# Mutations in an antibody Fv against a peptidyl-prolyl cis-trans isomerase

The target was a peptidyl-prolyl cis-trans isomerase from Methylococcales: MKLTQKLTSFLKILFLGITMSSSANATTADENKTAGATFLAENGKKTGIVTTASGLQYEVLTQGKGAKHPSATDSVEVNYAGTTLDGKEFDSSYKRGESISFPLNGVIKGWTEGVQLMTEGAKYRFYIPSELAYGERGAGPDIAANAALIFDVELIKIK

The starting Fv, numbered sequentially along its heavy (HC) and light (LC) chains, was: VH: QVQLVQSGAEVKKPGASVKVSCKASGYTFTKHHIHWVRQAPGQRLEWMGWINPSNGVTRYSQKFQDRVTITRDTSTTTAYMELSSLRSEDTAVYYCALLGFNNITRVPVIWGQGTMVTVSS VL: DIVMTQSPDSLAVSLGERATINCKSSQSLFSPLLGVNRLAWYQQKPGQPPNLLIYWGSTRASGVPDRFSGSGSGTDFTLTISSLQAEDVAVYYCHQFKDGSNTFGGGTKVEIK

Folding the sequences together gives this model.
């Protein structure tokens, strides 16, 4: 059994998706949508991944304390890091050395839903379909149209 | 009422060091970074660094990292900036500042009154 | 290191007319999570510390008159004073606070023509 063959087969699937997405007949937005759907379908099969009714997926990295969850209208204090599916980090509070506080209903839908599942002290990894993130519009230079996103979120405090 | 009150003006010779204090009051000292920013006469604002008062972690601008040390004393709610190996071009007003942009619903931005440091032979 | 470039260096504007100050960053200041830009604008008068006007690219600070507005996104930002008043004579600075580093623009001196 060739370890390189297994890695090559996995990388060929992702590489073939990238290669086919460079064809003149496919848009980058359509390619991103397909890549996101493929990733989430495979990711949702993994042990420890929970898929909610909306299609949001999450993994518990650290259990929180107590039973209190924030509501959508609460402000929360978090640390976070966000990446695109190719692993490129586009934002991180850890990089800034300082947590951030904000109203939970002022962020993307995947965060509004997902952070309500957490208790203080928890750290979750969220796998967010583009429909629960920035959709067809994307967001600035780092988040393309129809991009699915990965966020690690540490809930420090419900305010 | 949130305040940052700085120590008084200093006159120093080249090669000396200066340590400026910044006494904070009216808020929980450990909740926000304290920044240090200087301005030479007629020149732009220059960011020197920040300290997280809760754990003492600092970050410095590359220009100053070899000469600046930022510290704090949580018992007196005071931050300090020490600049070593002073030169005449270090003559400036030195500000401490609370630049609380990571609280979206309430953004505390407070500047100290400034401390003039004059470096002359 | 994020370079901030302000233009113009100085600006003379008649009372009641529009003043426009531009600021460009060498990297995007957009924060996708919150949909805002990590950019602030300050007014500084002689002998005083800077006074915050605009933060997050376009949000006016409390107590700042509505003739001050911030616009732009990503790498290109504008501070507009819609009708210049005598008390608006000052130096204006942009300030980036992305990724834990900070950089101020070179400043724009605004004077009455």
């Amino acid at each position: 059994m060739k370890l390189t063959q297994k890695l090559t087969s996995f990388l060929k699937i992702l590489f073939l998706g990238i290669t086919m997405s460079s064809s003149a007949n496919a848009t980058t937005a359509d390619e991103n949508k397909t890549a996101g759907a493929t990733f989430l379908a495979e990711n949702g099969k993994k042990t420890g991944i929970v898929t909610t009714a909306s299609g949001l997926q999450y993994e518990v990295l650290t259990q929180g304390k107590g039973a209190k969850h924030p509501s959508a209208t609460d402000s929360v204090e978090v640390n976070y890091a966000g990446t695109t599916l190719d692993g490129k980090e586009f934002d991180s509070s850890y990089k800034r050395g300082e947590s951030i506080s904000f109203p939970l209903n002022g962020v993307i839908k995947g965060w509004t839903e997902g952070v309500q599942l957490m208790t203080e002290g928890a750290k979750y990894r969220f796998y967010i379909p583009s429909e629960l993130a920035y959709g067809e519009r994307g967001a600035g230079p780092d988040i393309a149209a129809n991009a699915a996103l990965i966020f690690d979120v540490e809930l420090i405090k419900i305010k | 009422q949130v305040q940052l009150v700085q120590s008084g003006a200093e006159v120093k010779k080249p090669g000396a060091s200066v340590k400026v204090s910044c006494k904070a009051s009216g808020y929980t000292f450990t909740k926000h970074h304290i920044h240090w920013v200087r301005q030479a006469p007629g020149q732009r604002l220059e960011w020197m660094g920040w300290i997280n008062p809760s754990n003492g972690v600092t970050r410095y601008s590359q220009k100053f990292q070899d000469r600046v040390t930022i510290t704090r004393d949580t018992s007196t709610t005071t931050a300090y900036m020490e600049l070593s190996s002073l030169r005449s071009e270090d003559t400036a007003v030195y500000y401490c500042a609370l630049l609380g942009f990571n609280n979206i619903t309430r953004v505390p931005v407070i500047w100290g009154q400034g401390t003039m440091v004059t470096v002359s032979s | 290191d994020i370079v901030m470039t302000q233009s113009p260096d100085s600006l003379a504007v008649s009372l009641g007319e529009r003043a426009t100050i531009n600021c460009k960053s060498s990297q995007s200041l957009f924060s996708p999570l919150l949909g805002v830009n990590r950019l602030a604008w300050y007014q500084q008068k002689p002998g005083q510390p800077p006074n915050l006007l605009i933060y997050w690219g376009s949000t006016r600070a409390s107590g700042v008159p509505d003739r001050f507005s911030g616009s732009g996104s990503g790498t290109d930002f504008t501070l507009t004073i819609s009708s210049l008043q005598a008390e608006d004579v000052a130096v204006y600075y942009c300030h980036q606070f992305k990724d834990g580093s900070n950089t101020f623009g070179g400043g724009t001196k605004v004077e009455i023509k």

All structures and binding effects described here were predicted by computation, and none was measured.

## Trial 1: LC L33W

Our model estimated that LC L33W greatly diminished binding relative to the starting design, which served as the initial reference. LC Leu33, in CDR-L1, had nestled against target Tyr80, Val107 and Trp111, with its backbone hydrogen-bonded to target Tyr134. The variant could not be placed reliably, so its contacts were unknown. The indole was probably too large for this hydrophobic pocket.

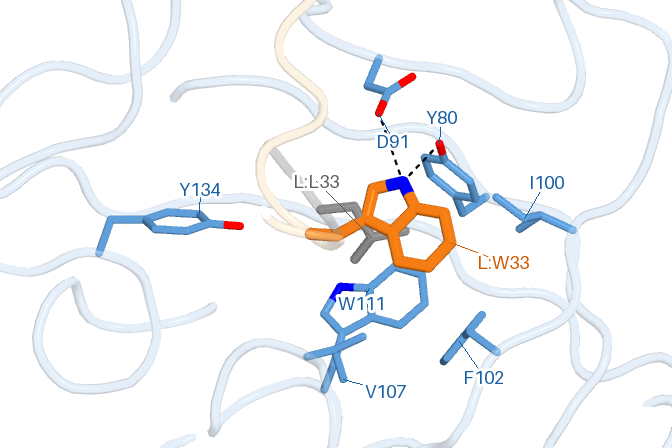
LC L33W near target Tyr80, Val107, Trp111 and Tyr134, with the old side chain in gray, the new one in orange and target residues in blue. Dashes in these pictures mark polar contacts in a single prediction; the text goes by what most predictions agree on, which may be fewer bonds.

## Trial 2: LC L34D

Following LC L34D, predicted binding was reduced. LC Leu34, also in CDR-L1, had rested on target Ile100 and Phe102, whereas aspartate made no lasting contact, plausibly because a carboxylate prefers water to a nonpolar surface. HC His33 also lost its hold on target Glu98, and HC Asn102 its backbone hydrogen bond with target Ser101.

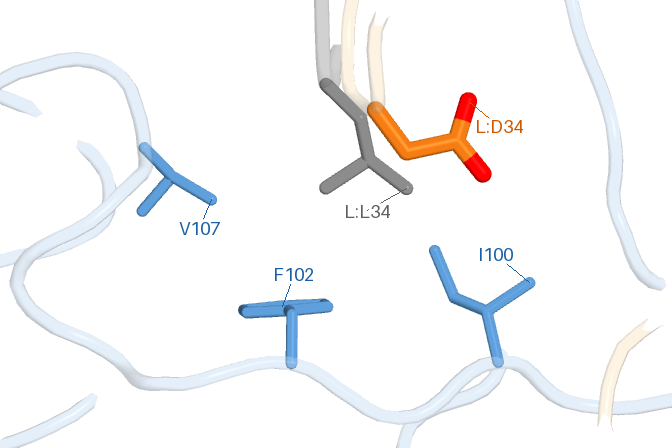
LC L34D beside target Ile100, Phe102 and Val107.

## Trial 3: HC I104M and LC L33S

Compared with the reference, HC I104M with LC L33S was predicted to bind about equally well, and the pair was not retained. In CDR-H3, methionine preserved the isoleucine's contacts with target Ser101 and Phe102 and also reached Ile100. LC Ser33 gave up target Val107, Trp111 and Tyr134 but kept Tyr80, touched Phe151 and hydrogen-bonded to Asp91. New contacts from either mutation may have offset the lost leucine packing.

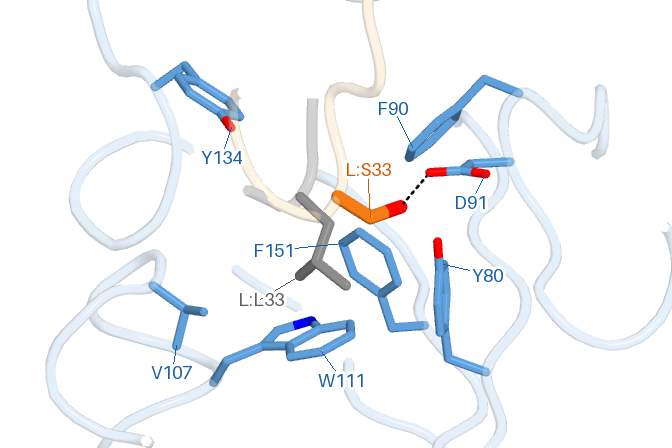
LC L33S among target Tyr80, Asp91, Val107, Trp111 and Phe151.

## Trial 4: LC S31A and LC G100A

Relative to the reference, LC S31A with LC G100A made the modelled interaction neither clearly stronger nor weaker, and neither was kept. In CDR-L1, alanine removed the serine's hydrogen bond to target Asp91. In CDR-L3, LC Ala100 grazed target Lys95 and Arg96, much as glycine had grazed Arg96. The hydrogen bond thus appeared dispensable, at least in this combination.

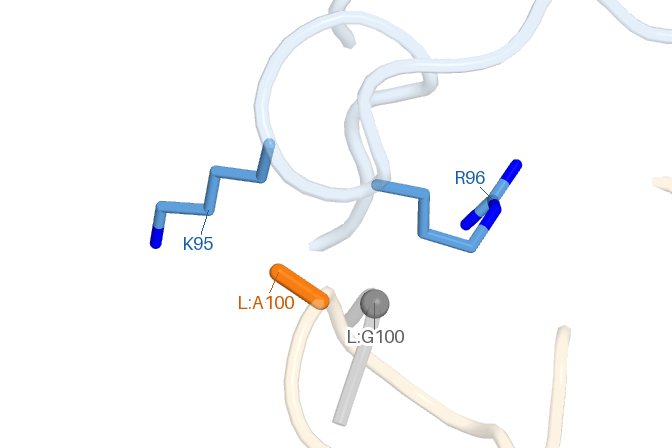
LC G100A beside target Lys95 and Arg96.

## Trial 5: HC R59W and LC L33H

HC R59W with LC L33H gave a far worse predicted binder. HC Arg59, in CDR-H2, had only brushed target Lys95, while LC Leu33 had occupied the hydrophobic pocket. No dependable pose emerged. A rigid, polar imidazole may have suited that pocket poorly, although its effect could not be separated from that of the tryptophan.

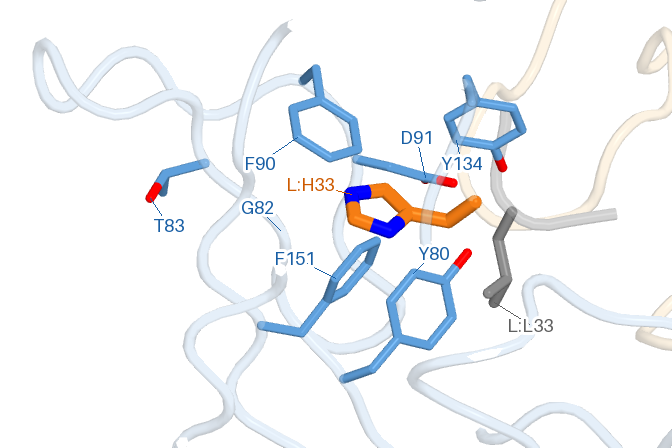
LC L33H, laid onto the reference pose, among target Tyr80, Phe90, Asp91 and Tyr134.

## Trial 6: LC L33Y and LC G100S

Our model estimated that LC L33Y with LC G100S sharply diminished binding. The complex was too uncertain for contacts to be assigned. LC Gly100 had scarcely met target Arg96, and every aromatic replacement of LC Leu33 had accompanied a large loss. Crowding in the pocket was therefore the likelier cause, though the serine could have contributed.

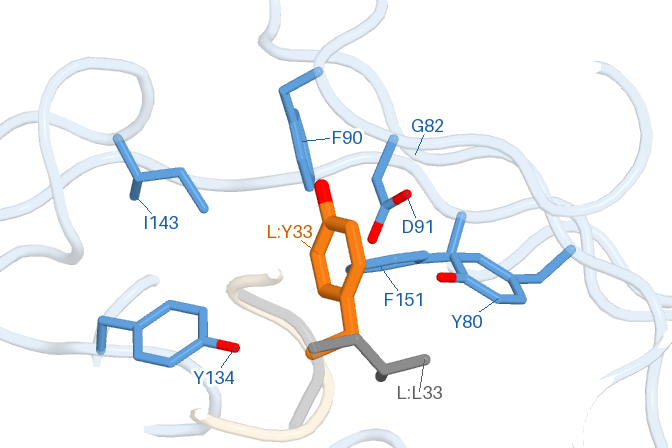
LC L33Y, laid onto the reference pose, among target Tyr80, Phe90, Tyr134 and Phe151.

## Trial 7: HC I104P

Following HC I104P, predicted binding was essentially unaltered, and the reference stood. Isoleucine had lain against target Phe102 and paired its backbone with target Ser101. Proline, which has no amide hydrogen, only skimmed Ser101, and the neighboring backbone bond from HC Asn102 disappeared too. The contacts did not explain why these losses were tolerated.

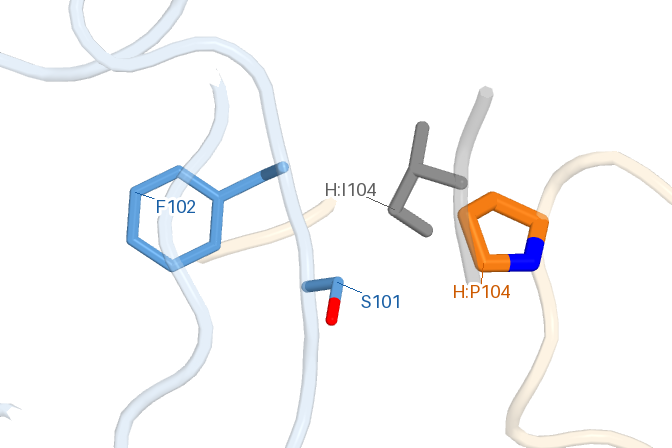
HC I104P beside target Ser101 and Phe102.

## Trial 8: LC L34R

Against the reference, LC L34R was computed to bind far worse. Arginine kept the leucine's contact with target Ile100 but lost Phe102. LC Asp99 also came near the like-charged target Asp91, and HC Asn102 lost its bond to target Ser101. Taken with LC L34D, this suggested that the nonpolar patch disfavored charge of either sign.

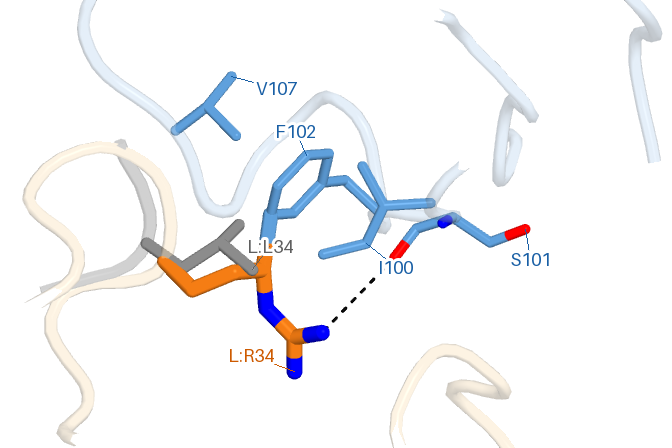
LC L34R near target Ile100, Ser101, Phe102 and Val107.

## Trial 9: LC F97I and LC G100D

Relative to the reference, LC F97I with LC G100D made the predicted interaction much weaker. Both original CDR-L3 residues had made only glancing contact with target Arg96, and the variant had no reliable placement. Such marginal contacts did not account for the loss, although either mutation might have disturbed the shape of the loop.

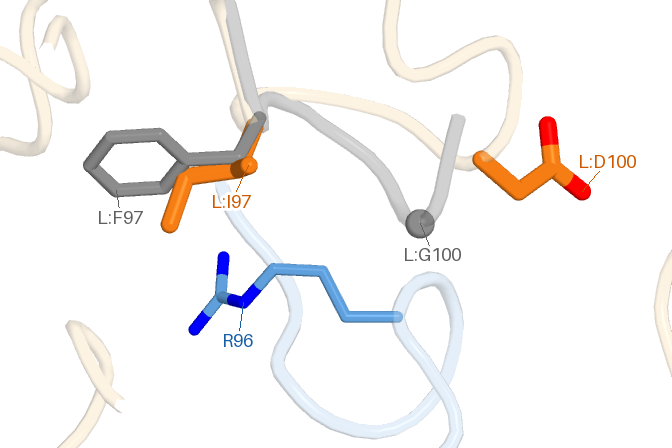
LC F97I and LC G100D, laid onto the reference pose, beside target Arg96.

## Trial 10: HC N52Y

HC N52Y yielded a much poorer predicted binder. The CDR-H2 asparagine had lightly touched target Gly97. With tyrosine the pose shifted, and the new side chain hydrogen-bonded to target Asn79 and Glu154 and leaned on Tyr94. Meanwhile HC His33 lost target Glu98, and HC Asn102 its bond to target Ser101. The new contacts apparently did not repay the disruption of the original arrangement.

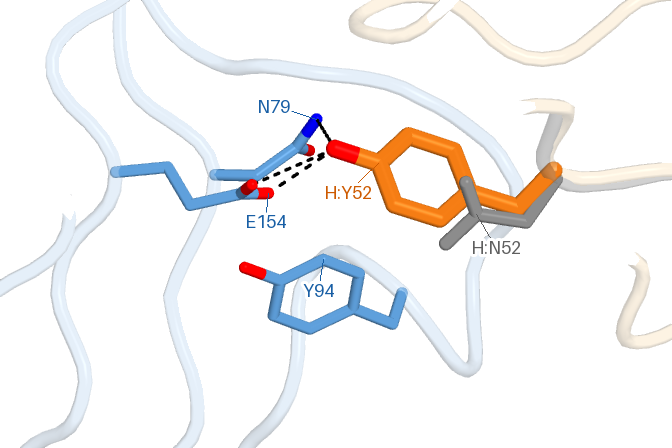
HC N52Y near target Asn79, Tyr94 and Glu154, with the old binder laid onto the new pose.

## Trial 11: LC K98F

Our model estimated that LC K98F boosted binding, and this variant replaced the starting design as the reference. The CDR-L3 lysine had made no stable contact, whereas LC Phe98 hydrogen-bonded through its backbone to target Arg96. LC Pro32 gained packing with target Asp91, although LC Leu33 lost its bond to target Tyr134. The ring may have helped position the loop, and removing a positive charge near target Arg96 may also have helped.

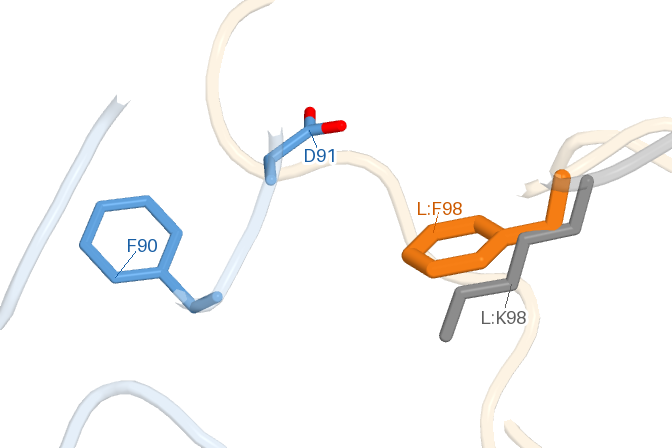
LC K98F near target Phe90 and Asp91.

## Trial 12: LC R38D

Following LC R38D, predicted binding fell far below that of the new reference. LC Arg38, in CDR-L1, had lain against target Arg96 despite their like charges. Aspartate formed no salt bridge or other steady contact, and LC Phe98 lost its bond to that arginine. Contacts from HC Trp50 to target Gly97 and LC Leu34 to target Phe102 also went. The long side chain's packing seemed to matter more than charge complementarity.

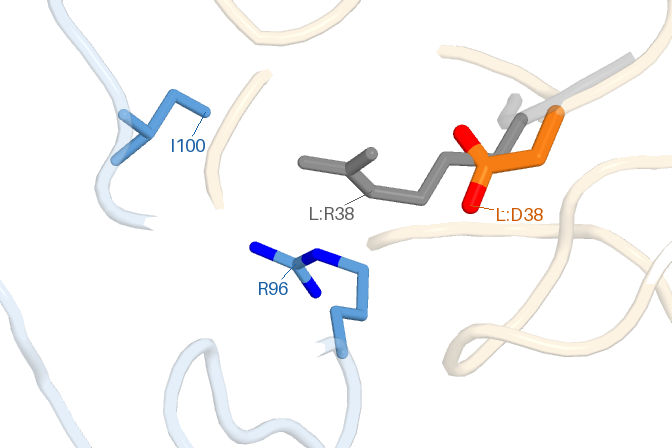
LC R38D beside target Arg96 and Ile100.

## Trial 13: HC H33N and HC N103D

Compared with the reference, HC H33N with HC N103D was predicted to bind better, and both were carried forward alongside LC K98F. In CDR-H1, histidine had hydrogen-bonded to the backbone of target Gly97, and the smaller asparagine bonded to that of Arg96 as well. In CDR-H3, HC Asn103 had merely brushed target Ser101, whereas aspartate formed a salt bridge with target Lys159. HC Trp50 also gained contact with target Arg96, and HC Asn52 a bond to target Gly97. Either mutation, or both, could have produced the gain.

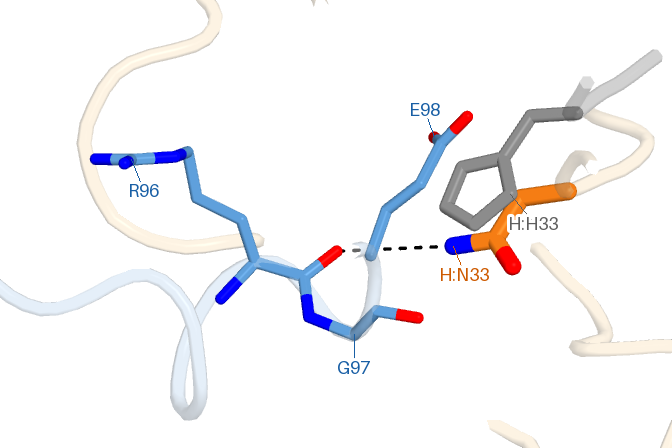
HC H33N beside target Arg96, Gly97 and Glu98.

## Trial 14: HC R106E and LC S31F

Relative to the updated reference, HC R106E with LC S31F weakened the modelled interaction. HC Arg106, in CDR-H3, had touched the like-charged target Lys159, but glutamate found no steady partner. LC Phe31 traded the serine's hydrogen bond for packing against target Tyr80, Asp91, Arg96 and Ile100. Its bulk may have displaced its neighbors, since LC Pro32 lost target Phe90 and Asp91, and LC Phe98 its bond to target Arg96. Neither mutation was tested alone.

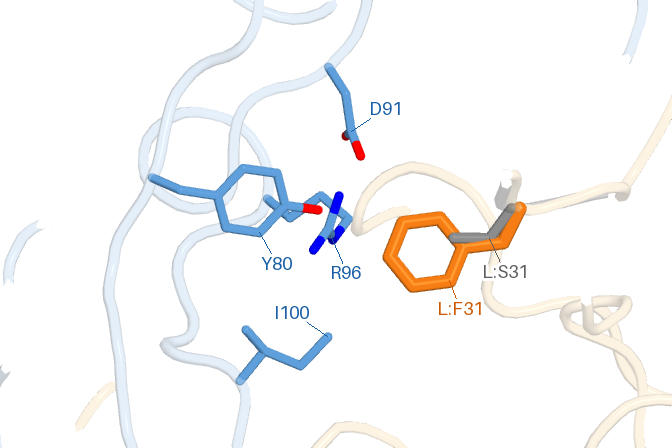
LC S31F among target Tyr80, Asp91, Arg96 and Ile100, with the old binder laid onto the new pose.

## Trial 15: LC R38Q

LC R38Q produced a worse predicted binder. Glutamine removed the like-charge pairing with target Arg96 but hardly reached that residue, and LC Leu34 again lost target Phe102. As with aspartate, relieving the apparent repulsion seemed not to compensate for the arginine's packing.

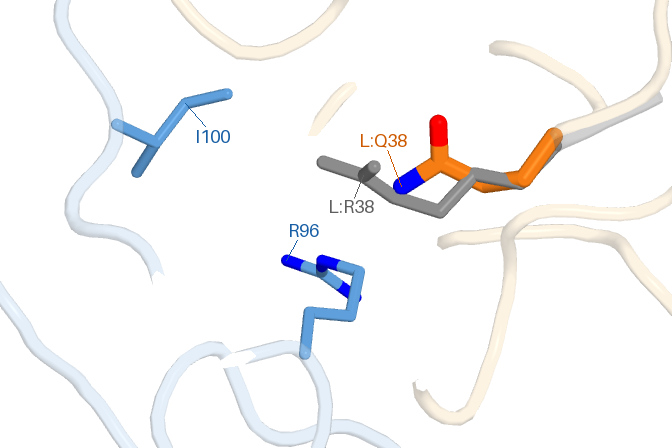
LC R38Q beside target Arg96 and Ile100.

## Trial 16: LC G35E

Our model estimated that LC G35E strengthened binding, and the mutation joined the reference. The CDR-L1 glycine had made no persistent contact, whereas glutamate formed a salt bridge with target Arg137. No other contacts changed, so the gain probably came from adding a complementary charge without disturbing the loop's existing fit.

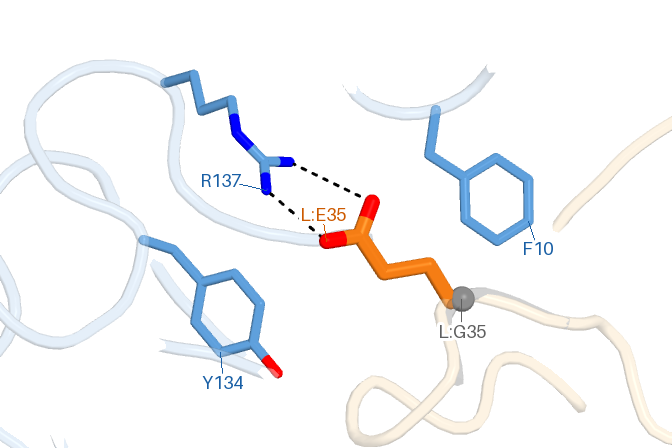
LC G35E near target Phe10, Tyr134 and Arg137.

## Trial 17: HC R106P and LC R38F

Following HC R106P and LC R38F, predicted binding was reduced, and both were discarded. HC position 106 had no steady target contact in either this reference or the variant. LC Phe38 kept the arginine's contact with target Arg96 and added Ile100, but HC Arg59 lost a bond to the backbone of target Lys95, and LC Pro32 lost target Asp91. Packing alone may not have replaced arginine, or proline may have distorted CDR-H3.

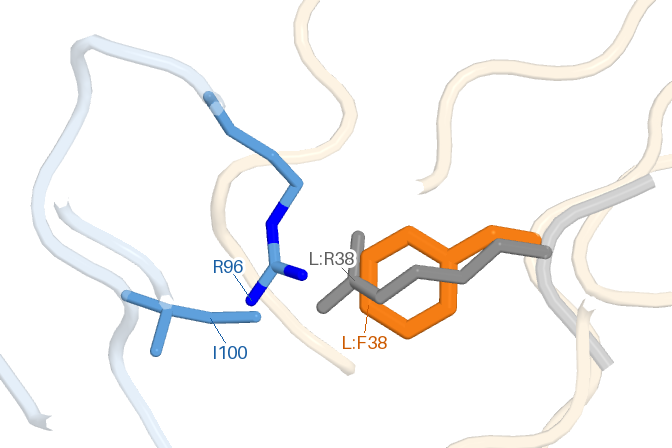
LC R38F beside target Arg96 and Ile100.

## The design with HC H33N, HC N103D, LC G35E and LC K98F

The best design carried these four mutations, had a confidently modelled interface and was predicted to bind far better than the start. Its sequence was: VH: QVQLVQSGAEVKKPGASVKVSCKASGYTFTKHNIHWVRQAPGQRLEWMGWINPSNGVTRYSQKFQDRVTITRDTSTTTAYMELSSLRSEDTAVYYCALLGFNDITRVPVIWGQGTMVTVSS VL: DIVMTQSPDSLAVSLGERATINCKSSQSLFSPLLEVNRLAWYQQKPGQPPNLLIYWGSTRASGVPDRFSGSGSGTDFTLTISSLQAEDVAVYYCHQFFDGSNTFGGGTKVEIK

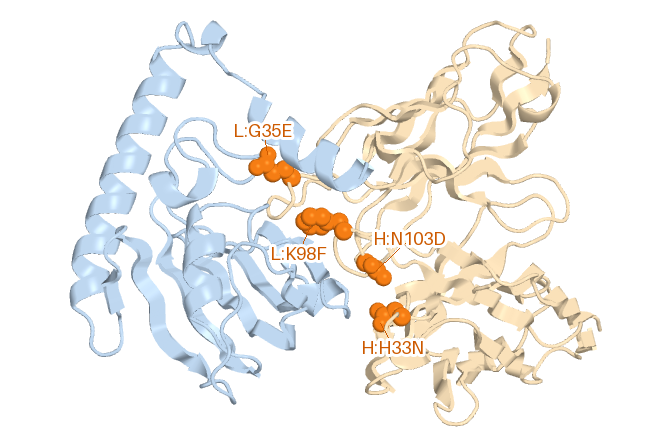
The final complex, with the target in pale blue, the binder in pale orange and the side chains that differ from the start as orange spheres.

The predictions favored a binder that seated CDR-L1 in the target's hydrophobic pocket, with LC Pro32 against target Phe90, Tyr134 and Ile143, and LC Leu33 against target Tyr80, Phe102, Val107 and Trp111. LC position 33 suited a modest, nonaromatic side chain, serine being tolerated alongside HC I104M, while LC position 34 preferred leucine to either charge. Beside the pocket, glutamate was favored at LC position 35, facing target Arg137.

A second region centered on target Lys95 to Ser101. Here the predictions favored arginine at LC position 38, phenylalanine at LC position 98, and compact hydrogen-bonding residues at HC positions 33 and 52, supported by HC Trp50 and the backbone of HC Asn102. HC Asn33 was tested only together with HC Asp103, whose salt bridge did not appear in the final interface. HC position 104 was comparatively permissive.

The changes to avoid, according to the predictions, were aromatic rings at LC position 33, charges at LC position 34, a bulky ring at HC position 52, the paired mutations LC F97I and LC G100D, and replacement of LC Arg38 merely because it faced another arginine. The favored mutations added backbone hydrogen bonds or salt bridges around the pocket while preserving the packing within it.